The target is pyridoxamine 5'-phosphate oxidase.

Target sequence: MSRSALQLPLRATEFLTRPDTGVLTTLRGDGTPHAAPVRFTLEATDGLVRVTTRAGARKARNVVAGGPAARVALCQADGFRWITLEGRARVTDDPGRLAEAVRRYTARYGTPPPTPPDLVVVEIAVDRVLSLNL

Starting minibinder sequence: MEEYLRKLLELLEKIVNSKEEKDEKSFEIPIRPGVVGRARAVKNGNEVRASATVRAPGFVAAELQIFNVEDLEKAKDNAREFVEFVKGLLQ

Co-folded model of the target and the binder:
């Protein structure tokens, strides 16, 4: 899975530093959408979005069911200002990648995420960005 | 907006088909009074990325960025979708 540094404008970078949620959209096996607010981090240098969740959560199950081609979209909005990050997603429980996700989450939101025994990370390799009023 | 889309599709075709190891192409055009369209595409080895931006009195900026452009037709579809999105904003 190829990843590229995102070259976001300063205003977009500042917007994504705020401890806000985004809405993550994933597809069920039958193609119907699931949308839910999530906390997330963006590593711009690798073009990687991370979302911590439970392995049994609908968003995680949807990504697994979609296989290596699973595409997702994550939108952070504040009024008429918003950014949507799109890409292929995968789920991992690798301890090192979990630890990295926890560190980045803690840095953005000021507190660690919930860490249930079935904690996983949804990783999104961003290949498309659409934004308005940033 | 038809001219902007035409130039955007041409830009994508030229950068994807470029024979240079490193290449960059861009343009800026007036779409109508107060509305400016820009685009930039960059090739670095096998990596191609592109961005399209429209600024107008009704909004600060609409911007599309695509990375790792491997499929020219998919990139063109993204460009068409972006232009339709912006046309909706300008109404």
């Amino acid at each position: 899975m190829s990843r590229s540094a995102l070259q976001l404008p300063l205003r977009a970078t500042e917007f994504l530093t705020r401890p806000d949620t985004g809405v993550l959209t994933t597809l069920r096996g039958d193609g119907t959408p699931h949308a839910a607010p999530v906390r997330f981090t963006l590593e711009a240098t690798d073009g990687l979005v991370r979302v911590t969740t439970r392995a049994g959560a609908r968003k995680a199950r949807n990504v697994v069911a979609g296989g290596p081609a699973a595409r997702v979209a994550l939108c952070q909005a504040d009024g008429f200002r918003w950014i949507t990050l799109e890409g292929r997603a995968r789920v991992t429980d690798d301890p090192g990648r979990l630890a990295e996700a926890v560190r980045r989450y803690t840095a953005r939101y000021g507190t660690p995420p919930p860490t249930p025994p079935d904690l996983v990370v949804v990783e999104i390799a961003v290949d498309r960005v659409l934004s308005l009023n940033l | 907006m038809e001219e902007y889309l035409r130039k955007l599709l041409e830009l994508l075709e030229k950068i994807v088909n470029s024979k240079e190891e490193k290449d960059e192409k861009s343009f800026e055009i007036p779409i109508r009074p107060g509305v400016v369209g820009r685009a930039r595409a960059v090739k670095n080895g096998n990596e191609v990325r592109a961005s399209a931006t429209v600024r107008a009195p009704g909004f600060v900026a609409a911007e599309l960025q695509i990375f790792n452009v491997e499929d020219l037709e998919k990139a063109k579809d993204n460009a068409r979708e972006f232009v339709e999105f912006v046309k909706g904003l300008l109404q």

All the structures and binding outcomes described here are computed predictions, and none has been measured.

Would the F85L mutant hurt the binder's predicted grip on the target?

Result: Yes, it would greatly weaken predicted binding. In the starting design, F85 on the binder's second helix rests against target W82 and L130. With leucine there, the model cannot place the binder with confidence. Leucine is still hydrophobic, so the patch probably needs the size or flat face of the ring. The starting design remains the baseline, the best design so far, on which each mutant is built and against which it is judged.

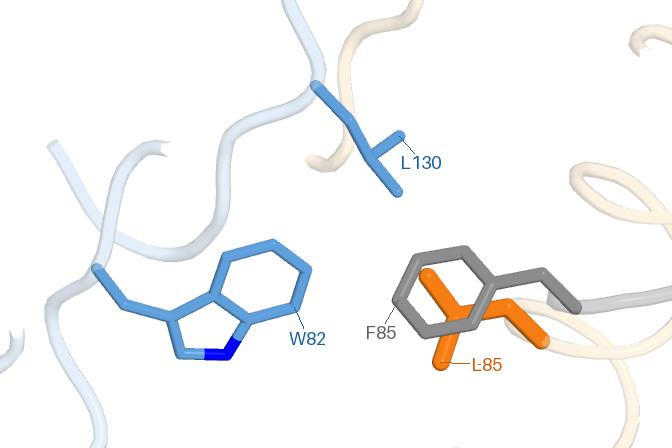
F85L beside target W82 and L130, with the old side chain in gray, the new one in orange and target residues in blue. Here and below, any dashes link polar atoms that lie close in one sampled model; the text follows the consensus of the predictions, so the two can differ.

In the computational model, does F59N+N68Y tighten or loosen the complex with the target?

Result: It loosens the modelled complex. Both substitutions lie on the binder's fourth strand. F59 leans on target L132, whereas N59 only grazes target N133. Binder N68 hardly reaches target S2, R3 and S4, while Y68 lies against S2 and hydrogen-bonds to it. A backbone hydrogen bond to target N133 also passes from binder V60 to A61, and V60 loses its packing there. Neither substitution can be blamed alone, and both are dropped.

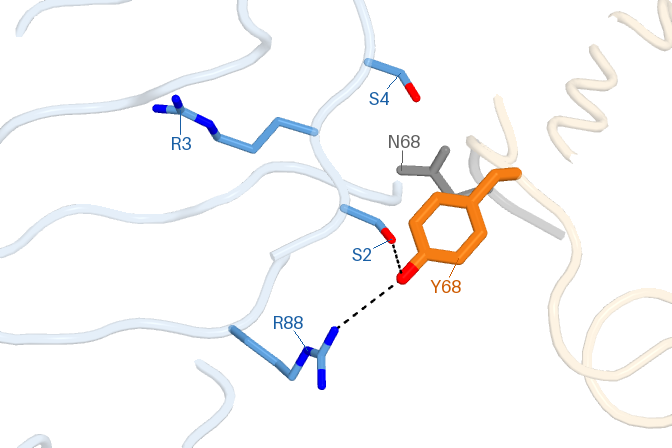
N68Y with target S2, R3, S4 and R88.

Is predicted binding to the target worse or better with E63Q+N78D?

Result: Neither; predicted binding is about the same. On the binder's fourth strand, Q63 keeps the backbone hydrogen bond that E63 makes with target S131. On the second helix, D78 replaces a hydrogen bond to target R128 with a salt bridge and packing, but binder K74 now also sits near that positive arginine. The attraction and repulsion may offset each other. The baseline does not change.

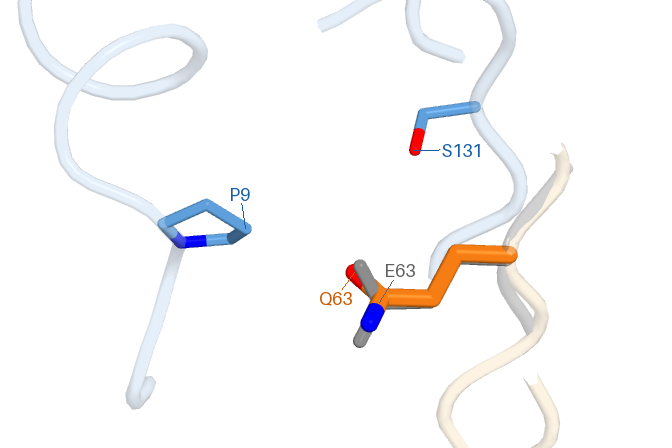
E63Q with target P9 and S131.

Does R49H reduce the binder's computed affinity for the target?

Result: No, computed affinity seems steady. R49, on the binder's third strand, lies against target Q7 and hydrogen-bonds to it, while the shorter histidine makes no lasting contact. This suggests that the link to Q7 contributes little. The baseline keeps R49.

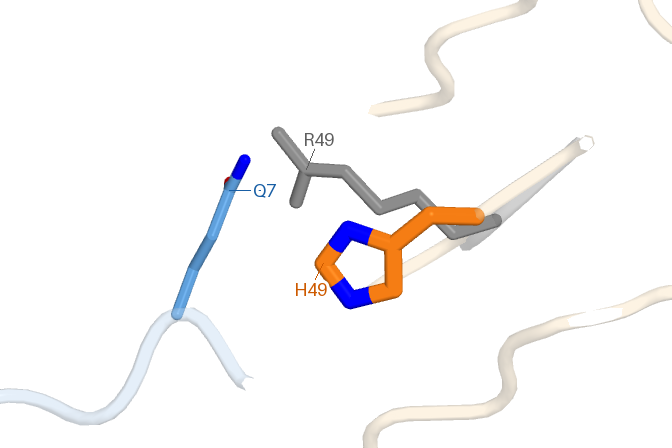
R49H with target Q7.

Would the E81R mutant be expected to hurt the binder's grip on the target?

Result: No, it would improve the predicted grip. E81, on the binder's second helix, forms a salt bridge with target R128, whereas R81 has no consistent partner on the target. The contacts do not explain the gain, but the result shows that a modelled salt bridge is not always worth preserving. E81R joins the baseline.

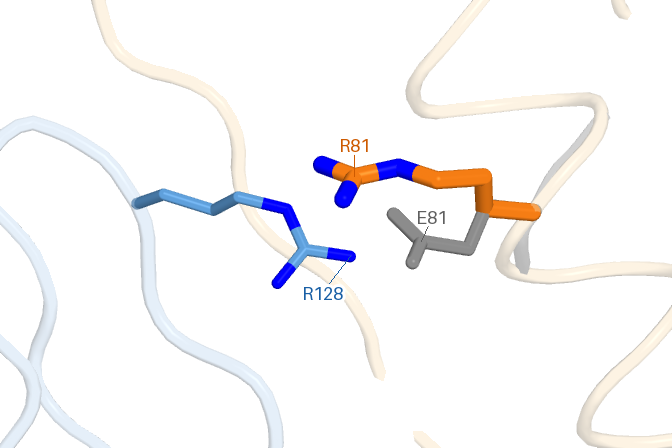
E81R with target R128.

Does R49Q tighten or loosen the modelled complex?

Result: Neither; the modelled complex is about as tight as before. Glutamine on the binder's third strand gives up arginine's hydrogen bond and packing with target Q7, and only brushes target A5 and Q7. As with histidine, losing the long, charged side chain appears to cost little. R49Q is not carried forward.

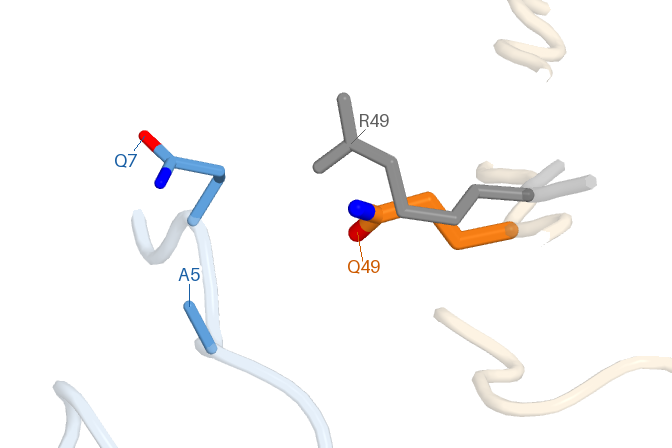
R49Q with target A5 and Q7.

Is binding predicted to be worse or better with F59R+Q65N?

Result: Neither; the prediction is essentially unchanged. On the binder's fourth strand, R59 loses the phenylalanine's contact with target L132 and just skims target N133. N65 preserves the backbone hydrogen bond to target V129, a bond that needs no particular side chain. Elsewhere, binder E63 settles against target P9, and binder R55 approaches the similarly charged target R11. The ring at 59 thus seems dispensable, at least in this combination. The baseline stays as it is.

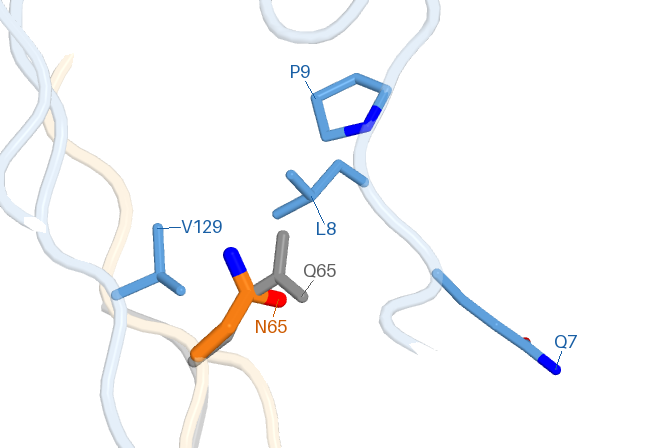
Q65N with target Q7, L8, P9 and V129.

Does F85N reduce the binder's predicted affinity for the target?

Result: Yes, predicted affinity seems to fall sharply. A small polar amide replaces the ring that the binder's second helix presses against target W82 and L130, and no reliable binding arrangement emerges. Together with F85L, this suggests that the patch needs a large hydrophobic partner, perhaps specifically an aromatic one. F85 stays.

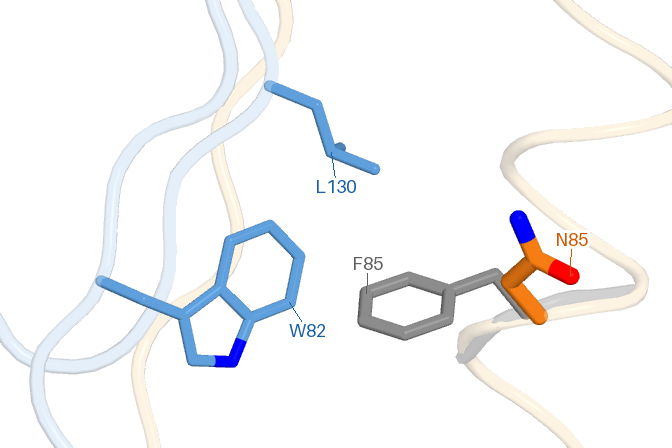
F85N laid onto the baseline's pose, with target W82 and L130.

Would the A61I+I66Y mutant hurt the binder's modelled grip on the target?

Result: Yes, it would severely weaken predicted binding. In the baseline, binder A61 pairs its backbone with target N133, and binder I66 makes only glancing contact with target D127. With both of these fourth-strand side chains enlarged, the binder's placement becomes uncertain. The extra bulk may disturb the strand pairing or the binder's own fold, but the two effects cannot be separated here. Neither substitution is kept.

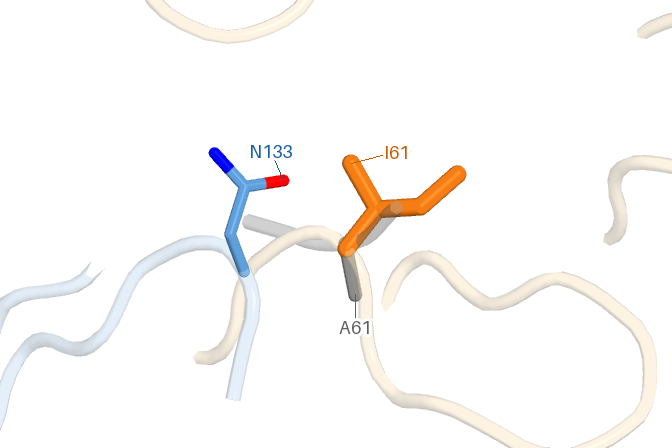
A61I with target N133.

In the model, does A61L tighten or loosen the complex?

Result: It loosens the modelled complex. L61 retains alanine's backbone hydrogen bond with target N133. Its neighbours on the fourth strand even gain contacts: F59 meets target N133, V60 pairs with the backbone of that residue, and Q65 hydrogen-bonds to the backbone of target Q7. These additions do not account for the decline, although both mutants at binder position 61 are consistent with a preference for a small side chain. The baseline keeps A61.

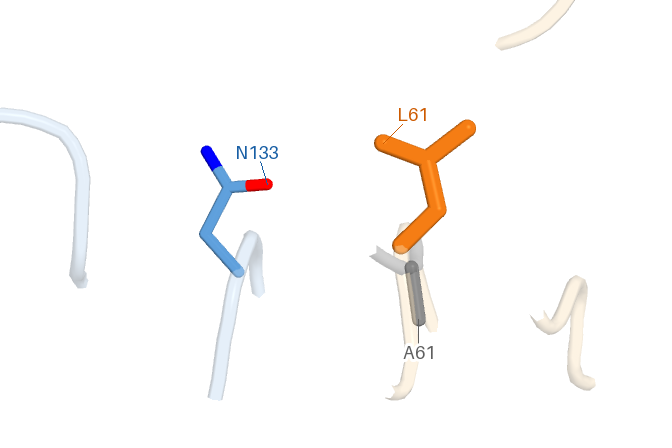
A61L with target N133.

Is computed binding to the target worse or better with L64F?

Result: Computed binding is far better. L64, on the binder's fourth strand, lies against target R128 and L130. F64 instead sits among target L6, Q7 and V129, and the binder shifts on the target.

The backbone pairing slides by one residue. Target V129 now bonds to binder F64 in place of Q65, target S131 to A62 in place of E63, and target N133 to V60 in place of A61. Binder E63 also gains a salt bridge with target R128. The improvement may come from this new strand alignment, or register, as much as from the ring itself. The baseline now carries L64F+E81R.

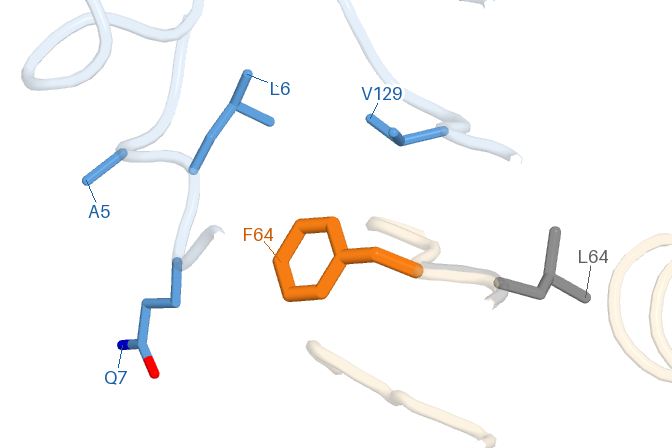
L64F with target A5, L6, Q7 and V129, the old binder laid onto the new pose.

Does F82M reduce the binder's expected affinity for the target?

Result: Yes, expected affinity seems to drop steeply. Binder F82, about a turn from F85 on the second helix, rests on target L130. With methionine, the model finds no convincing way to seat the binder. A flexible hydrophobic chain is apparently a poor substitute for the rigid ring, which may help shape the surface that covers L130. F82 is retained.

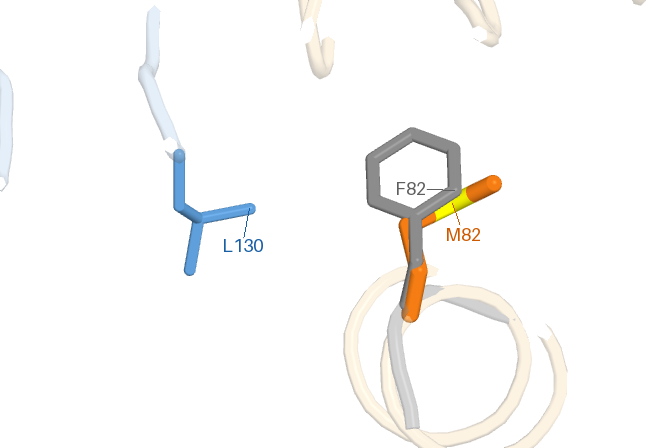
F82M laid onto the baseline's pose, with target L130.

Would the N78D mutant hurt the binder's predicted hold on the target?

Result: Yes, it would weaken predicted binding by a wide margin. N78, on the binder's second helix, lies against target R128, and D78 keeps that contact while adding a salt bridge. However, binder E63 loses its own bridge to R128, and the strand slips back toward the earlier register: binder A61 and E63 pair with target N133 and S131, displacing V60 and A62.

The aspartate may compete with E63 for the arginine. That would also fit the neutral outcome of E63Q+N78D, whose baseline has neither this bridge nor the shifted register to lose. N78 stays.

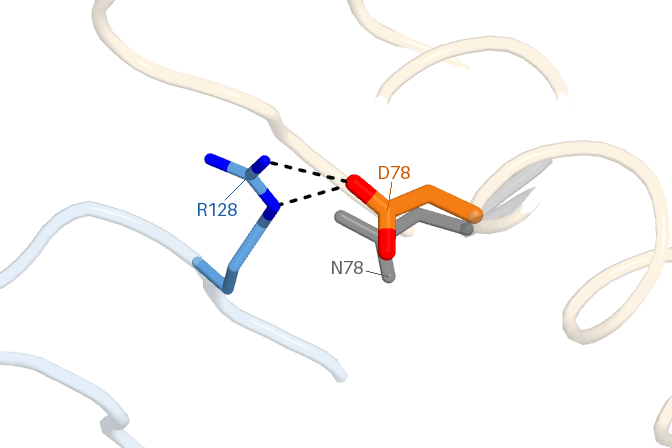
N78D with target R128.

Does A62R+F64L tighten or loosen the computed complex?

Result: It tightens the computed complex. On the binder's fourth strand, R62 keeps alanine's backbone bond with target S131, and its long side chain also reaches target P9 and hydrogen-bonds to the backbone of target L134. L64 gives up the ring's contacts with target L6 and Q7, but still touches target V129 and pairs with its backbone.

The shifted register therefore survives without phenylalanine at 64. The arginine's new contacts plausibly help, though the pair does not isolate their contribution. Both substitutions enter the baseline.

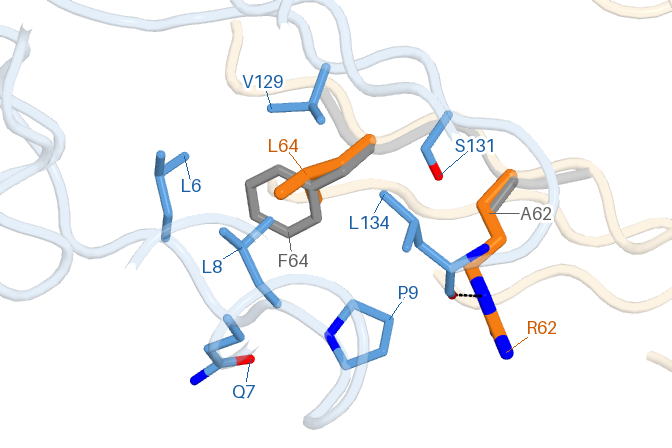
A62R+F64L with target L6, Q7, L8, P9, V129, S131 and L134.

Is modelled binding worse or better with F59V+R62W?

Result: Modelled binding is far worse. On the baseline's fourth strand, F59 covers target L132, while R62 engages target P9, S131 and L134. The mutant yields no trustworthy arrangement of the complex. Valine has less reach than phenylalanine, and rigid tryptophan may fit poorly where arginine can bend and donate hydrogen bonds. Either or both could be responsible, and both are discarded.

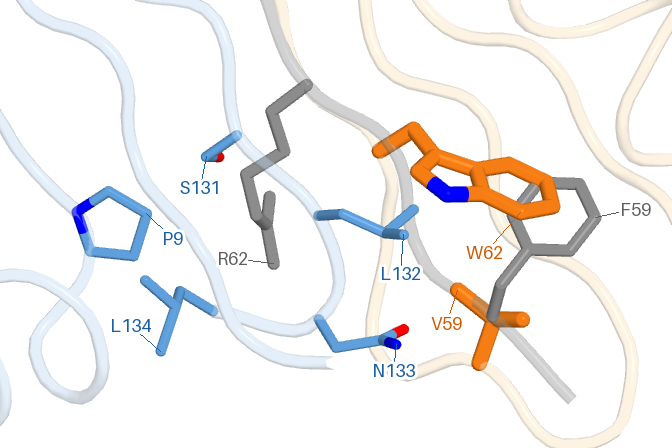
F59V+R62W laid onto the baseline's pose, with target P9, S131, L132, N133 and L134.

Does K74A reduce the binder's modelled affinity for the target?

Result: No, modelled affinity seems to hold steady. K74, on the binder's second helix, places a positive charge near target R71, while alanine has no persistent target contact. Removing the apparent repulsion brings no clear benefit, perhaps because a flexible lysine in water feels little of it. The baseline keeps K74.

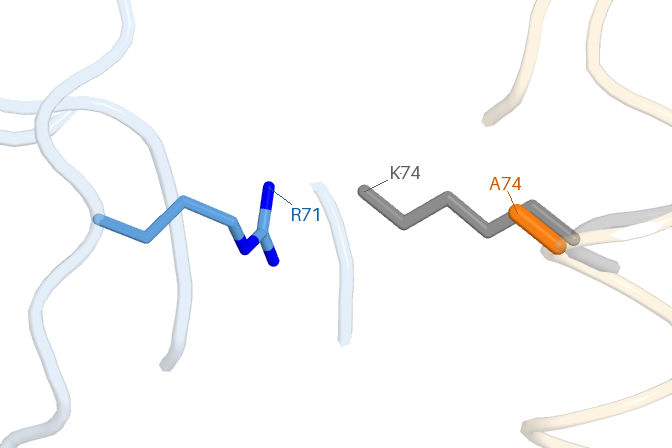
K74A with target R71.

Would the E63R mutant hurt the binder's computed grip on the target?

Result: Yes, it would weaken computed binding. E63, on the binder's fourth strand, forms a salt bridge with target R128. Arginine cannot make that bridge and lies against target L130 instead. Binder K74 also ceases to sit near target R71, though K74A suggests that this matters little. Losing the charge pair is the likeliest cause of the decline, and E63 is kept.

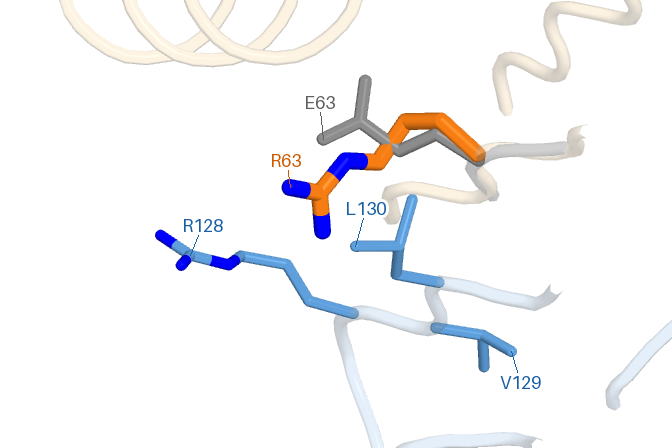
E63R with target R128, V129 and L130.

The best design overall is the baseline produced by A62R+F64L. Because position 64 returns to leucine, it differs from the start only by A62R+E81R. It is predicted to bind far better than the starting design, and its interface is modelled with confidence.

Final sequence: MEEYLRKLLELLEKIVNSKEEKDEKSFEIPIRPGVVGRARAVKNGNEVRASATVRAPGFVARELQIFNVEDLEKAKDNARRFVEFVKGLLQ

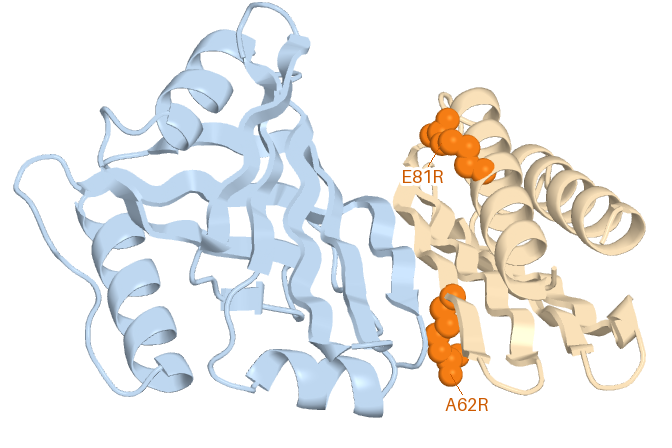
The whole final complex, with the target in pale blue, the binder in pale orange and the side chains of A62R+E81R as orange spheres.

For this target, the predictions favor a binder that pairs a strand with target residues 127 to 133 and covers the neighbouring hydrophobic patch with a helix. In the preferred register, the backbones of binder V60, R62, L64 and I66 bond to target N133, S131, V129 and D127, respectively. Along that strand, they favor a small residue at 61, an arginine at 62 that reaches target P9 and L134, and a glutamate at 63 facing target R128. Position 64 suits a hydrophobic side chain against target V129, either phenylalanine or, alongside R62, leucine.

On the binder's helix, the predictions favor phenylalanine at 82 against target L130 and at 85 against target W82 and L130. They also prefer neutral asparagine at 78 and, for reasons the contacts leave open, arginine over glutamate at 81. Binder positions 49 and 74 tolerate the replacements tried, while the evidence at 59 is mixed and comes only from paired substitutions.

The changes to avoid in the binder are removing either of those helix rings, enlarging 61, reversing the charge at 63, adding an acid at 78 when E63 already pairs with target R128, and the combinations F59N+N68Y and F59V+R62W. An added salt bridge or hydrogen bond does not by itself improve predicted binding, so check what it does to the strand register.